The target is a bifunctional folate synthesis protein from Microbacteriaceae, and the sequence used here may be just one of its domains.

Target sequence: MNDRIVLTGVRAFGRHGVLPEEREAGQEFVADLELTLDLGVAAATDRVAATVHYGELAERVVAEIAGEPVDLIETLAQRIADAALEHDLVERVVVTVHKPSAPIPVPFADVAVRLERARSRPAEHVVVALGTNLGDRATTLAHAVAALRRLPGLEVDAVSGVHETVAVTLAGPDPDRPRYGNQVVVGRTDLPPHALLDALLRIERAFGRVRTERWGDRTLDLDLVAQGDRVLEEPELVLPHPRAHERDFVLRPWLEAEPDAVLPGRGRVRHLLAALEGS

The site spreads over helices, strands and loops. Its helical part includes V41, D198, L201, E204 and R205, and its strands contribute D221, D223, E233 and V238. The loops add L170, the stretch from R209 to D217, and P235, P242 and R243. The binder is a minibinder of 72 residues in three helices.

Starting binder sequence: MEEYVEYLVFQLVKSLAKQGLTEEEFEKNLKEILEEFLEILEEEGIPVPEDDVEEIIDSMRRSYRYLKRYYE

Computed backbone of the complex, before any changes:
């Protein structure tokens, strides 16, 4: 990924430096930031939530420069980098802090510190639901699980068995419709949610395009059910999955793979499944 | 427009993109696709005010532009 947001020339007064006159009088500092992130979602959807609000970031940078003084502009640059990385979309930042009025006893134009920081994420619990209603369902699901096991940044901890269900219509169960095969994968990931969604979409694509009718049946669906305690409500991704608590074909294999499973915001999976079976 | 409605739009458009619907076919059949979506909302019991229809169409277009990068 090479997409960047570039914020150049953010100026503010600060009192950073080791000398007493720097602390007393202050001076102007200038910061430049280069943020690395995926801009594809924002570009496709025109949604502010899918990118970094660079005006708010600029105000935060001013606050860091004008805030509590430090001895070294290296430390100031690190604080600015930390502020940029608070935004979950940012994978990497390059910060340059300029100190053009530094008290250097020779002629010069500028002195700056440039540092680069990359996001480091702790691994999060993750639940992926798999479903297919066409072809050899068990083979299709096995290949999808193999693709998940090969995915960098995802570690698979448990895989449920394949659960087959009869299609259910408004008139009740309909055994003449294709049956569904469902499976759940439980694991850990250090990928952000949209990066994981991207990977799941690419796996779905890899199982080919089947054009039998204009709006024909699906061959494979991969759904992100939960990732840590995250709550997202975006058109392309809702976390936790908005229907999982109503779906025995998700809850049952999930409980099999993870007996103590909890659906964030909804409770224990065993209780959710029991409620569905009792109604 | 409700966020859940936008989610459902995304799911419908995702299904169409997975089946190989091109951008030209999507735009050519937009009225029919919209009618199918409105039936889905009726089955879900979700009311749709008439003034939300343009927002639904815009959501479909955004969803398709997002998804076509996966389904060349």
């Amino acid at each position: 990924m090479n997409d960047r947001i570039v914020l150049t020339g953010v100026r503010a007064f600060g009192r950073h430096g080791v000398l007493p006159e720097e602390r007393e009088a202050g001076q102007e500092f200038v910061a430049d930031l280069e943020l690395t992130l995926d801009l594809g979602v924002a570009a496709a959807t025109d949604r502010v939530a899918a990118t970094v609000h660079y005006g708010e970031l600029a105000e935060r940078v001013v606050a860091e420069i004008a805030g509590e003084p430090v001895d070294l502009i290296e430390t100031l640059a690190q604080r600015i980098a930390d502020a940029a990385l608070e935004h979950d979309l940012v994978e990497r930042v390059v910060v340059t802090v300029h100190k053009p009025s530094a008290p250097i006893p020779v002629p010069f134009a500028d002195v700056a510190v440039r540092l680069e920081r990359a996001r480091s994420r702790p691994a999060e619990h993750v639940v992926v639901a798999l479903g297919t209603n066409l072809g050899d369902r068990a083979t299709t699901l096995a290949h999808a699980v193999a693709a998940l096991r090969r995915l960098p940044g995802l570690e698979v901890d448990a895989v449920s068995g394949v659960h087959e269900t009869v299609a259910v219509t408004l008139a009740g169960p309909d055994p003449d419709r294709p049956r569904y095969g469902n499976q759940v994968v439980v694991g850990r990931t250090d990928l952000p949610p949209h990066a994981l969604l991207d990977a799941l979409l690419r796996i779905e694509r890899a199982f080919g395009r089947v054009r039998t009718e204009r709006w024909g049946d699906r061959t494979l669906d991969l759904d992100l059910v939960a990732q840590g305690d995250r709550v997202l409500e975006e058109p392309e991704l809702v976390l936790p999955h908005p229907r999982a608590h109503e779906r025995d074909f998700v809850l049952r294999p999930w409980l099999e793979a993870e007996p103590d499973a909890v659906l964030p915001g909804r409770g224990r999976v065993r209780h959710l499944l029991a409620a569905l079976e009792g109604s | 427009m409700e966020e859940y409605v936008e989610y459902l739009v995304f799911q419908l458009v995702k299904s169409l993109a997975k089946q190989g619907l091109t951008e030209e076919e999507f735009e050519k059949n937009l009225k029919e696709i919209l009618e199918e979506f409105l039936e889905i909302l009726e089955e879900e019991g979700i009311p749709v005010p008439e003034d939300d229809v343009e927002e639904i169409i815009d959501s479909m277009r955004r969803s398709y532009r997002y998804l076509k990068r996966y389904y060349e």

All structures and binding outcomes here come from computation, and none from experiment. Each variant makes one edit to the working design, the best so far, and is compared with it.

## Variant 1: E72D

E72D shortens the binder's last residue, a loop glutamate that only grazes the target's R205. The edit is predicted to be tolerated, with no real gain, and the working design stays as it is.

D72 has no lasting contact with the target. Elsewhere, the binder's Q19 loses its hydrogen bond to the backbone of the target's W215, and the binder's L67 loses touch with the target's L201. A chain end that keeps its charge and was hardly engaged probably has little to lose.

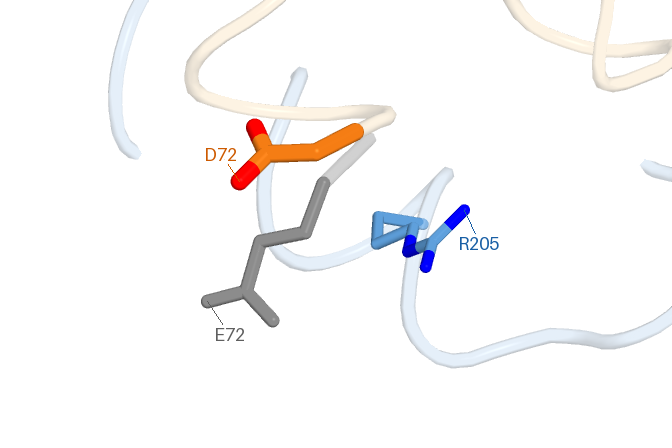
E72D beside the target's R205, with the old side chain in gray, the new one in orange and target residues in blue. Each close-up shows one of several predicted models, with close polar atoms joined by dashes; the text counts only contacts that most of the models share.

## Variant 2: L67Q

In helix 3, L67Q puts a polar amide in place of a leucine that rests against the target's L201. The calculation strongly disfavors this variant, and it is dropped.

The binder can no longer be placed reliably, so there are no new contacts to read. Variant 1 loses the L201 contact without harm, which suggests that this contact is not the whole explanation. The leucine may also help hold helix 3 against the rest of the binder, a job that suits glutamine poorly.

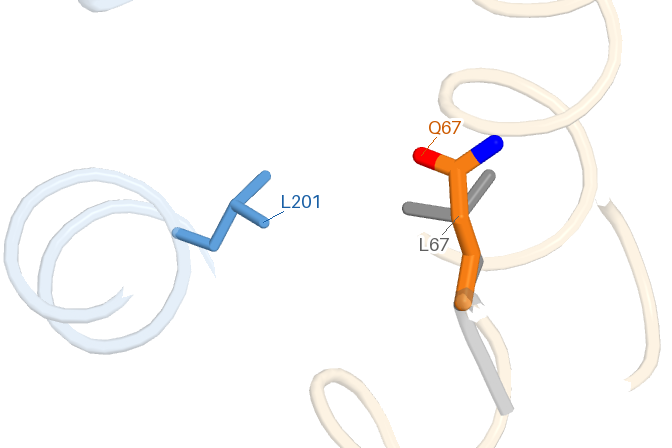
L67Q near the target's L201, with the variant laid onto the earlier design's pose.

## Variant 3: E6Y

E6Y exchanges a glutamate in helix 1, lying against the target's P235, for tyrosine. This is predicted to be advantageous, and Y6 enters the working design.

The tyrosine meets the same proline, while the binder's E32 gives up its contact with the target's W215. Aromatic rings stack well on proline, so the gain probably comes from a better match to an existing partner. Removing a negative charge near the target's acidic E233, E234 and E236 may also help.

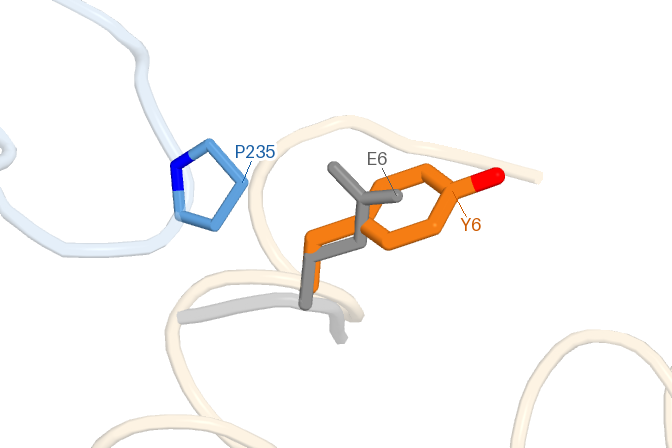
E6Y and the target's P235.

## Variant 4: L8F

L8F enlarges a helix 1 leucine that has no consistent contact with the target. The calculation finds little difference, so the leucine is retained.

F8 reaches the target's R243, and the binder's Y4 picks up a contact with the target's V238. A phenyl ring can lie favorably along arginine, but these additions bring no computed benefit, and the contacts alone do not say why.

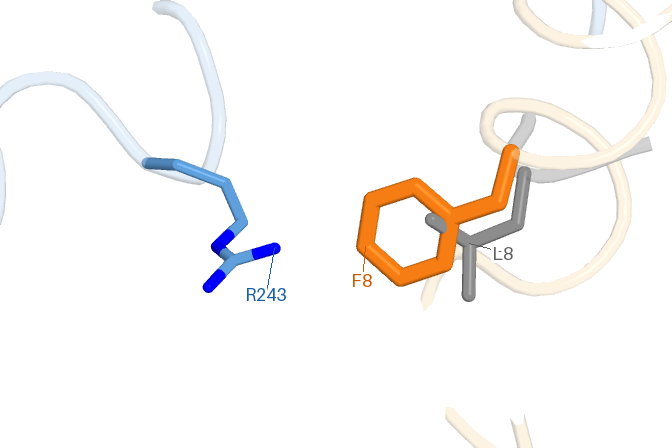
L8F and the target's R243.

## Variant 5: Y7W

Y7W alters a helix 1 tyrosine that sits against the target's V238 and P242 and hydrogen-bonds to H241. The calculation favors the tryptophan, which is carried forward alongside Y6.

W7 lacks the hydrogen bond but lies against V238, H241, P242 and R243. The binder's Y4 also settles against R243, while the binder's E32 loses its salt bridge to the target's R214. The likely reason for the gain is that the broader indole ring covers this patch more fully, which seems to be worth more than the tyrosine's polar contact.

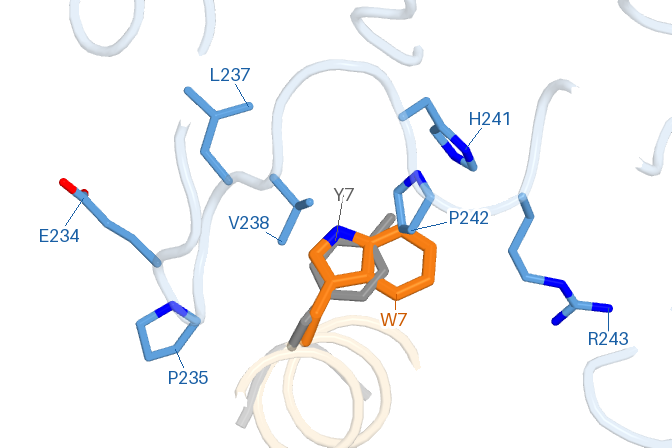
Y7W among the target's E234, P235, L237, V238, H241, P242 and R243.

## Variant 6: F10R

One turn further along helix 1, F10R replaces a phenylalanine that contacts the target's P235 and E236 with arginine. The edit is predicted to be severely damaging, and F10 stays.

No dependable bound arrangement emerges for the variant. Although arginine could in principle pair with E236, the phenylalanine probably supplies a flat, nonpolar surface that a flexible, charged side chain cannot replace. An acidic neighbor is not enough reason to introduce a positive charge.

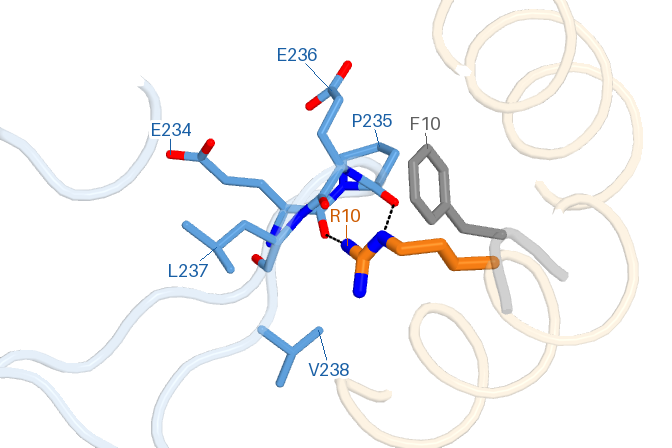
F10R beside the target's E234, P235, E236, L237 and V238.

## Variant 7: E3P

E3P introduces proline near the beginning of helix 1, where the glutamate lies against the target's E233. The variant is favored by the calculation and becomes the working design, now carrying P3, Y6 and W7.

P3 rests against E233 too, and no other contacts change. The two glutamates are already close in the starting design, so relief of charge repulsion is a plausible cause. Proline also fits well in the first turn of a helix, where its missing backbone amide hydrogen costs little.

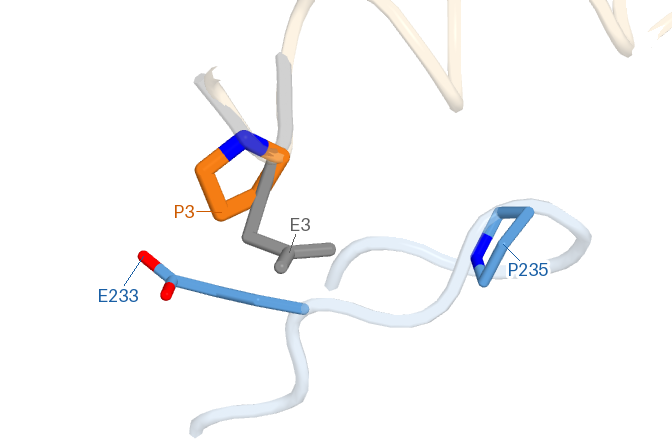
E3P with the target's E233 and P235.

## Variant 8: Q11K

Q11K adds a positive charge to helix 1, at a glutamine that leans on the target's L170. The calculation disfavors it, and the glutamine is kept.

K11 forms a salt bridge with the target's D223 in place of the L170 contact, and the binder's L12 gains a contact with the target's W215. The new ion pair may not repay the loss of contact with L170 and the cost of drawing charged groups away from water.

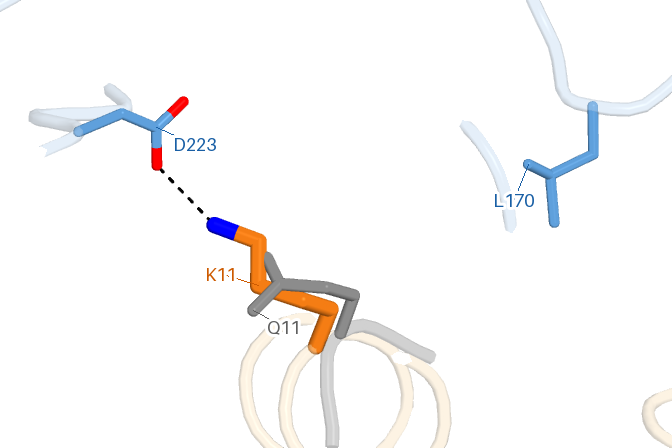
Q11K with the target's L170 and D223.

## Variant 9: K18S

K18S swaps a lysine late in helix 1 for serine. The lysine makes salt bridges with the target's E204 and D221 and a hydrogen bond to the backbone of L220. The predicted damage is large, so the working design keeps K18.

S18 holds no regular contact with the target, and the binder's L16, Q19 and I33 all cease to lie against the target's W215. Serine has neither the reach nor the charge to serve the acidic cluster. The wider losses suggest that the lysine also positions this end of the binder against the W215 loop.

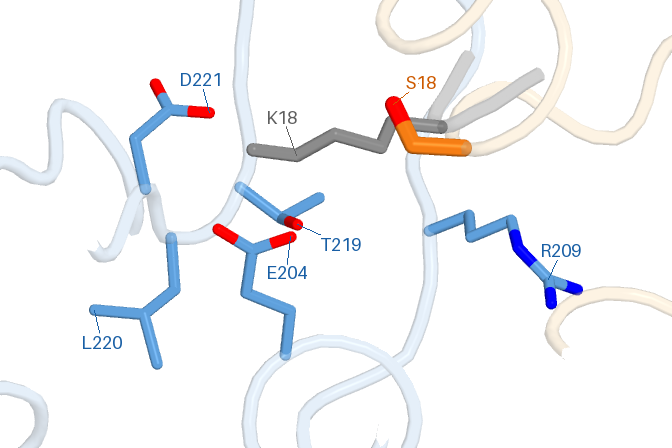
K18S with the target's E204, R209, T219, L220 and D221.

## Variant 10: Y70F

Y70F removes the hydroxyl from a tyrosine in helix 3. This residue hydrogen-bonds to the target's D198, lies against D198, L201 and R202, and bonds to R205 through its backbone. The change is heavily disfavored by the calculation and is not adopted.

F70 preserves the ring contacts and the backbone bond, but not the hydrogen bond to D198, which the binder's Y66 now engages instead. Farther away, the binder's Q19 loses its contacts with the target's G216, and the binder's G20 loses its backbone bond to the target's R211. The hydroxyl therefore appears to be important for seating the binder, and Y66 does not seem to make up for it.

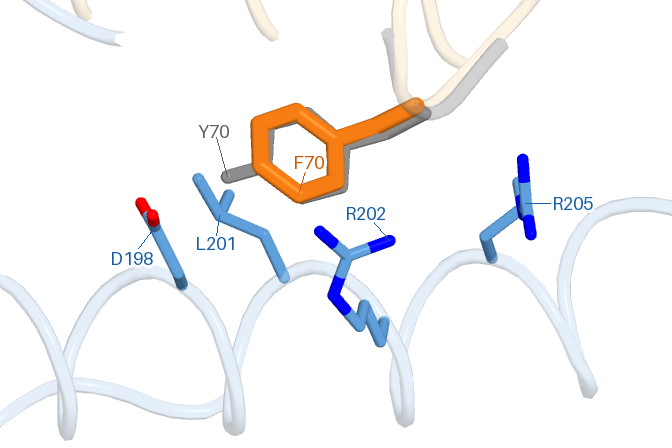
Y70F with the target's D198, L201, R202 and R205.

## Variant 11: Y66F

Y66F makes the same chemical change one turn earlier in helix 3, at a tyrosine touching the target's V41, A44 and E236. Here the edit is predicted to be tolerated without improving matters, and Y66 remains.

F66 contacts V41, T45, L201 and E236, and the binder's R65 gains a hydrogen bond to the backbone of the target's A44. Unlike Y70, this tyrosine makes no hydrogen bond to the target in the working design, so its ring is probably the part that matters.

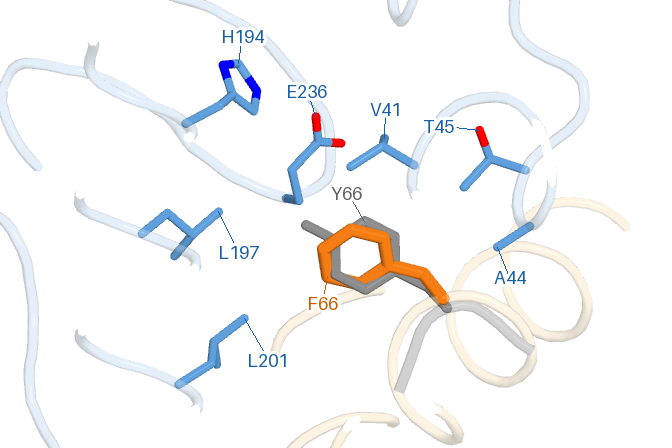
Y66F among the target's V41, A44, T45, H194, L197, L201 and E236.

## Variant 12: L8F

L8F returns, this time in a working design that has gained W7 and P3 and in which L8 just brushes the target's L170. In this setting the calculation disfavors it, and the leucine stays.

F8 makes only a glancing contact with the target's R243, and the binder's K14 loses its contact with the target's L201. Since W7 now lies against R243, a second large ring beside it may crowd the area or shift the helix. That would fit the neutral result in variant 4, although the roles of W7 and P3 are not separated.

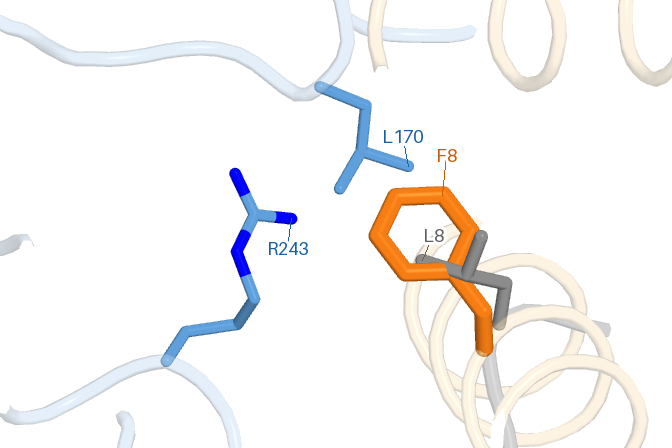
L8F with the target's L170 and R243.

## Variant 13: R65N

R65N places a short, neutral amide in helix 3, where the arginine has no persistent contact with the target. The calculation is essentially indifferent, leaving the working design unchanged.

N65 hydrogen-bonds to the backbone of the target's A44. The binder's L12 and E32 also gain contacts with the target's W215 and R214, respectively. A bond to A44 appears in variant 11 as well, again without benefit, perhaps because it merely replaces a bond to water.

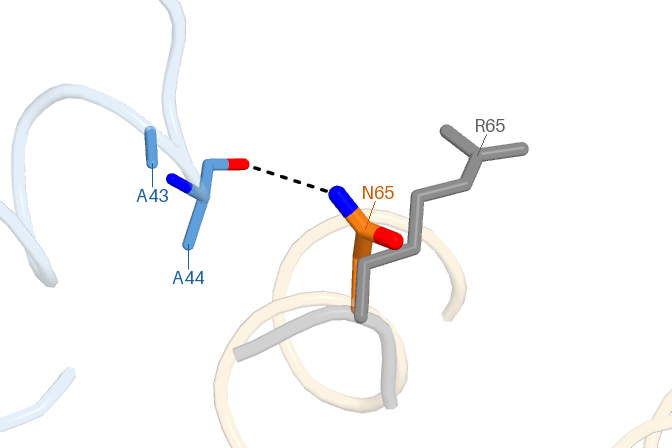
R65N beside the target's A43 and A44.

## Variant 14: I40P

I40P puts proline into helix 2, at an isoleucine that sits against the target's L170. This is predicted to be damaging, and the edit is discarded.

P40 hardly reaches L170, and the binder's Q19 loses its hydrogen bond to the backbone of the target's G216. The smaller side chain gives up nonpolar contact. Unlike P3, this proline also falls well past the first turn of its helix, where it probably disrupts backbone hydrogen bonding.

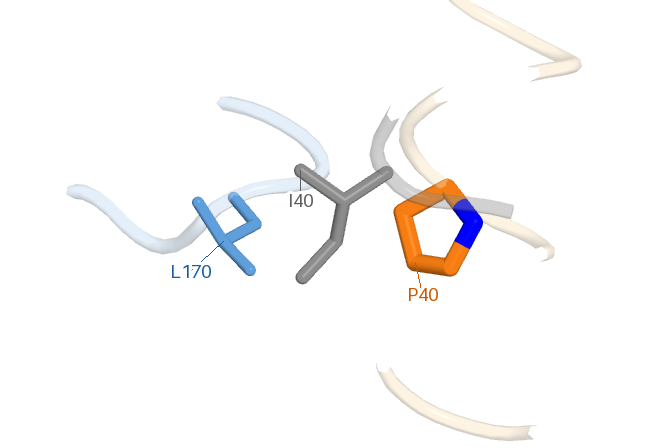
I40P and the target's L170.

## The resulting design

The best design overall is variant 7, which combines E6Y, Y7W and E3P, all near the start of helix 1. The calculation favors it over the starting design by a wide margin and models its interface with confidence.

Final binder sequence: MEPYVYWLVFQLVKSLAKQGLTEEEFEKNLKEILEEFLEILEEEGIPVPEDDVEEIIDSMRRSYRYLKRYYE

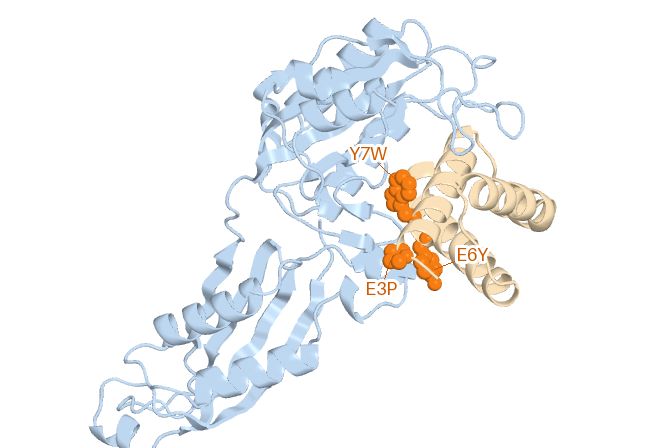
The whole final complex, with the target in pale blue, the binder in pale orange and the side chains that differ from the start as orange spheres.

## What the target wants

The predictions favor a ring-rich face on helix 1 against the target's stretch from E233 to R243. That means proline rather than glutamate at binder position 3, tyrosine at 6, tryptophan at 7 and phenylalanine at 10. They also favor a long, positive side chain at 18 for the target's E204 and D221. In helix 3, they favor leucine at 67 and a tyrosine at 70 whose hydroxyl can reach the target's D198, while either tyrosine or phenylalanine serves at 66. Against the target's L170, glutamine at binder position 11 and isoleucine at 40 are preferred to the alternatives tried.

The final model also shows the binder's L16, Q19 and I33 gathered around the target's W215. Salt bridges join the binder's K14, E25, E32 and E44 to the target's E204, R211, R214 and R243, respectively, and the binder's R69 to the target's D38 and D198. These binder positions are not edited, so their individual value is unknown.

The predictions argue most strongly against arginine at binder position 10, serine at 18, glutamine at 67 and loss of the hydroxyl at 70. They also disfavor lysine at 11, proline at 40 and phenylalanine at 8 in the final design, while the edits at 65 and 72 make little difference. Throughout, the computed gains come from better-suited side chains at positions that already touch the target, and an added salt bridge or hydrogen bond is no guarantee of improvement.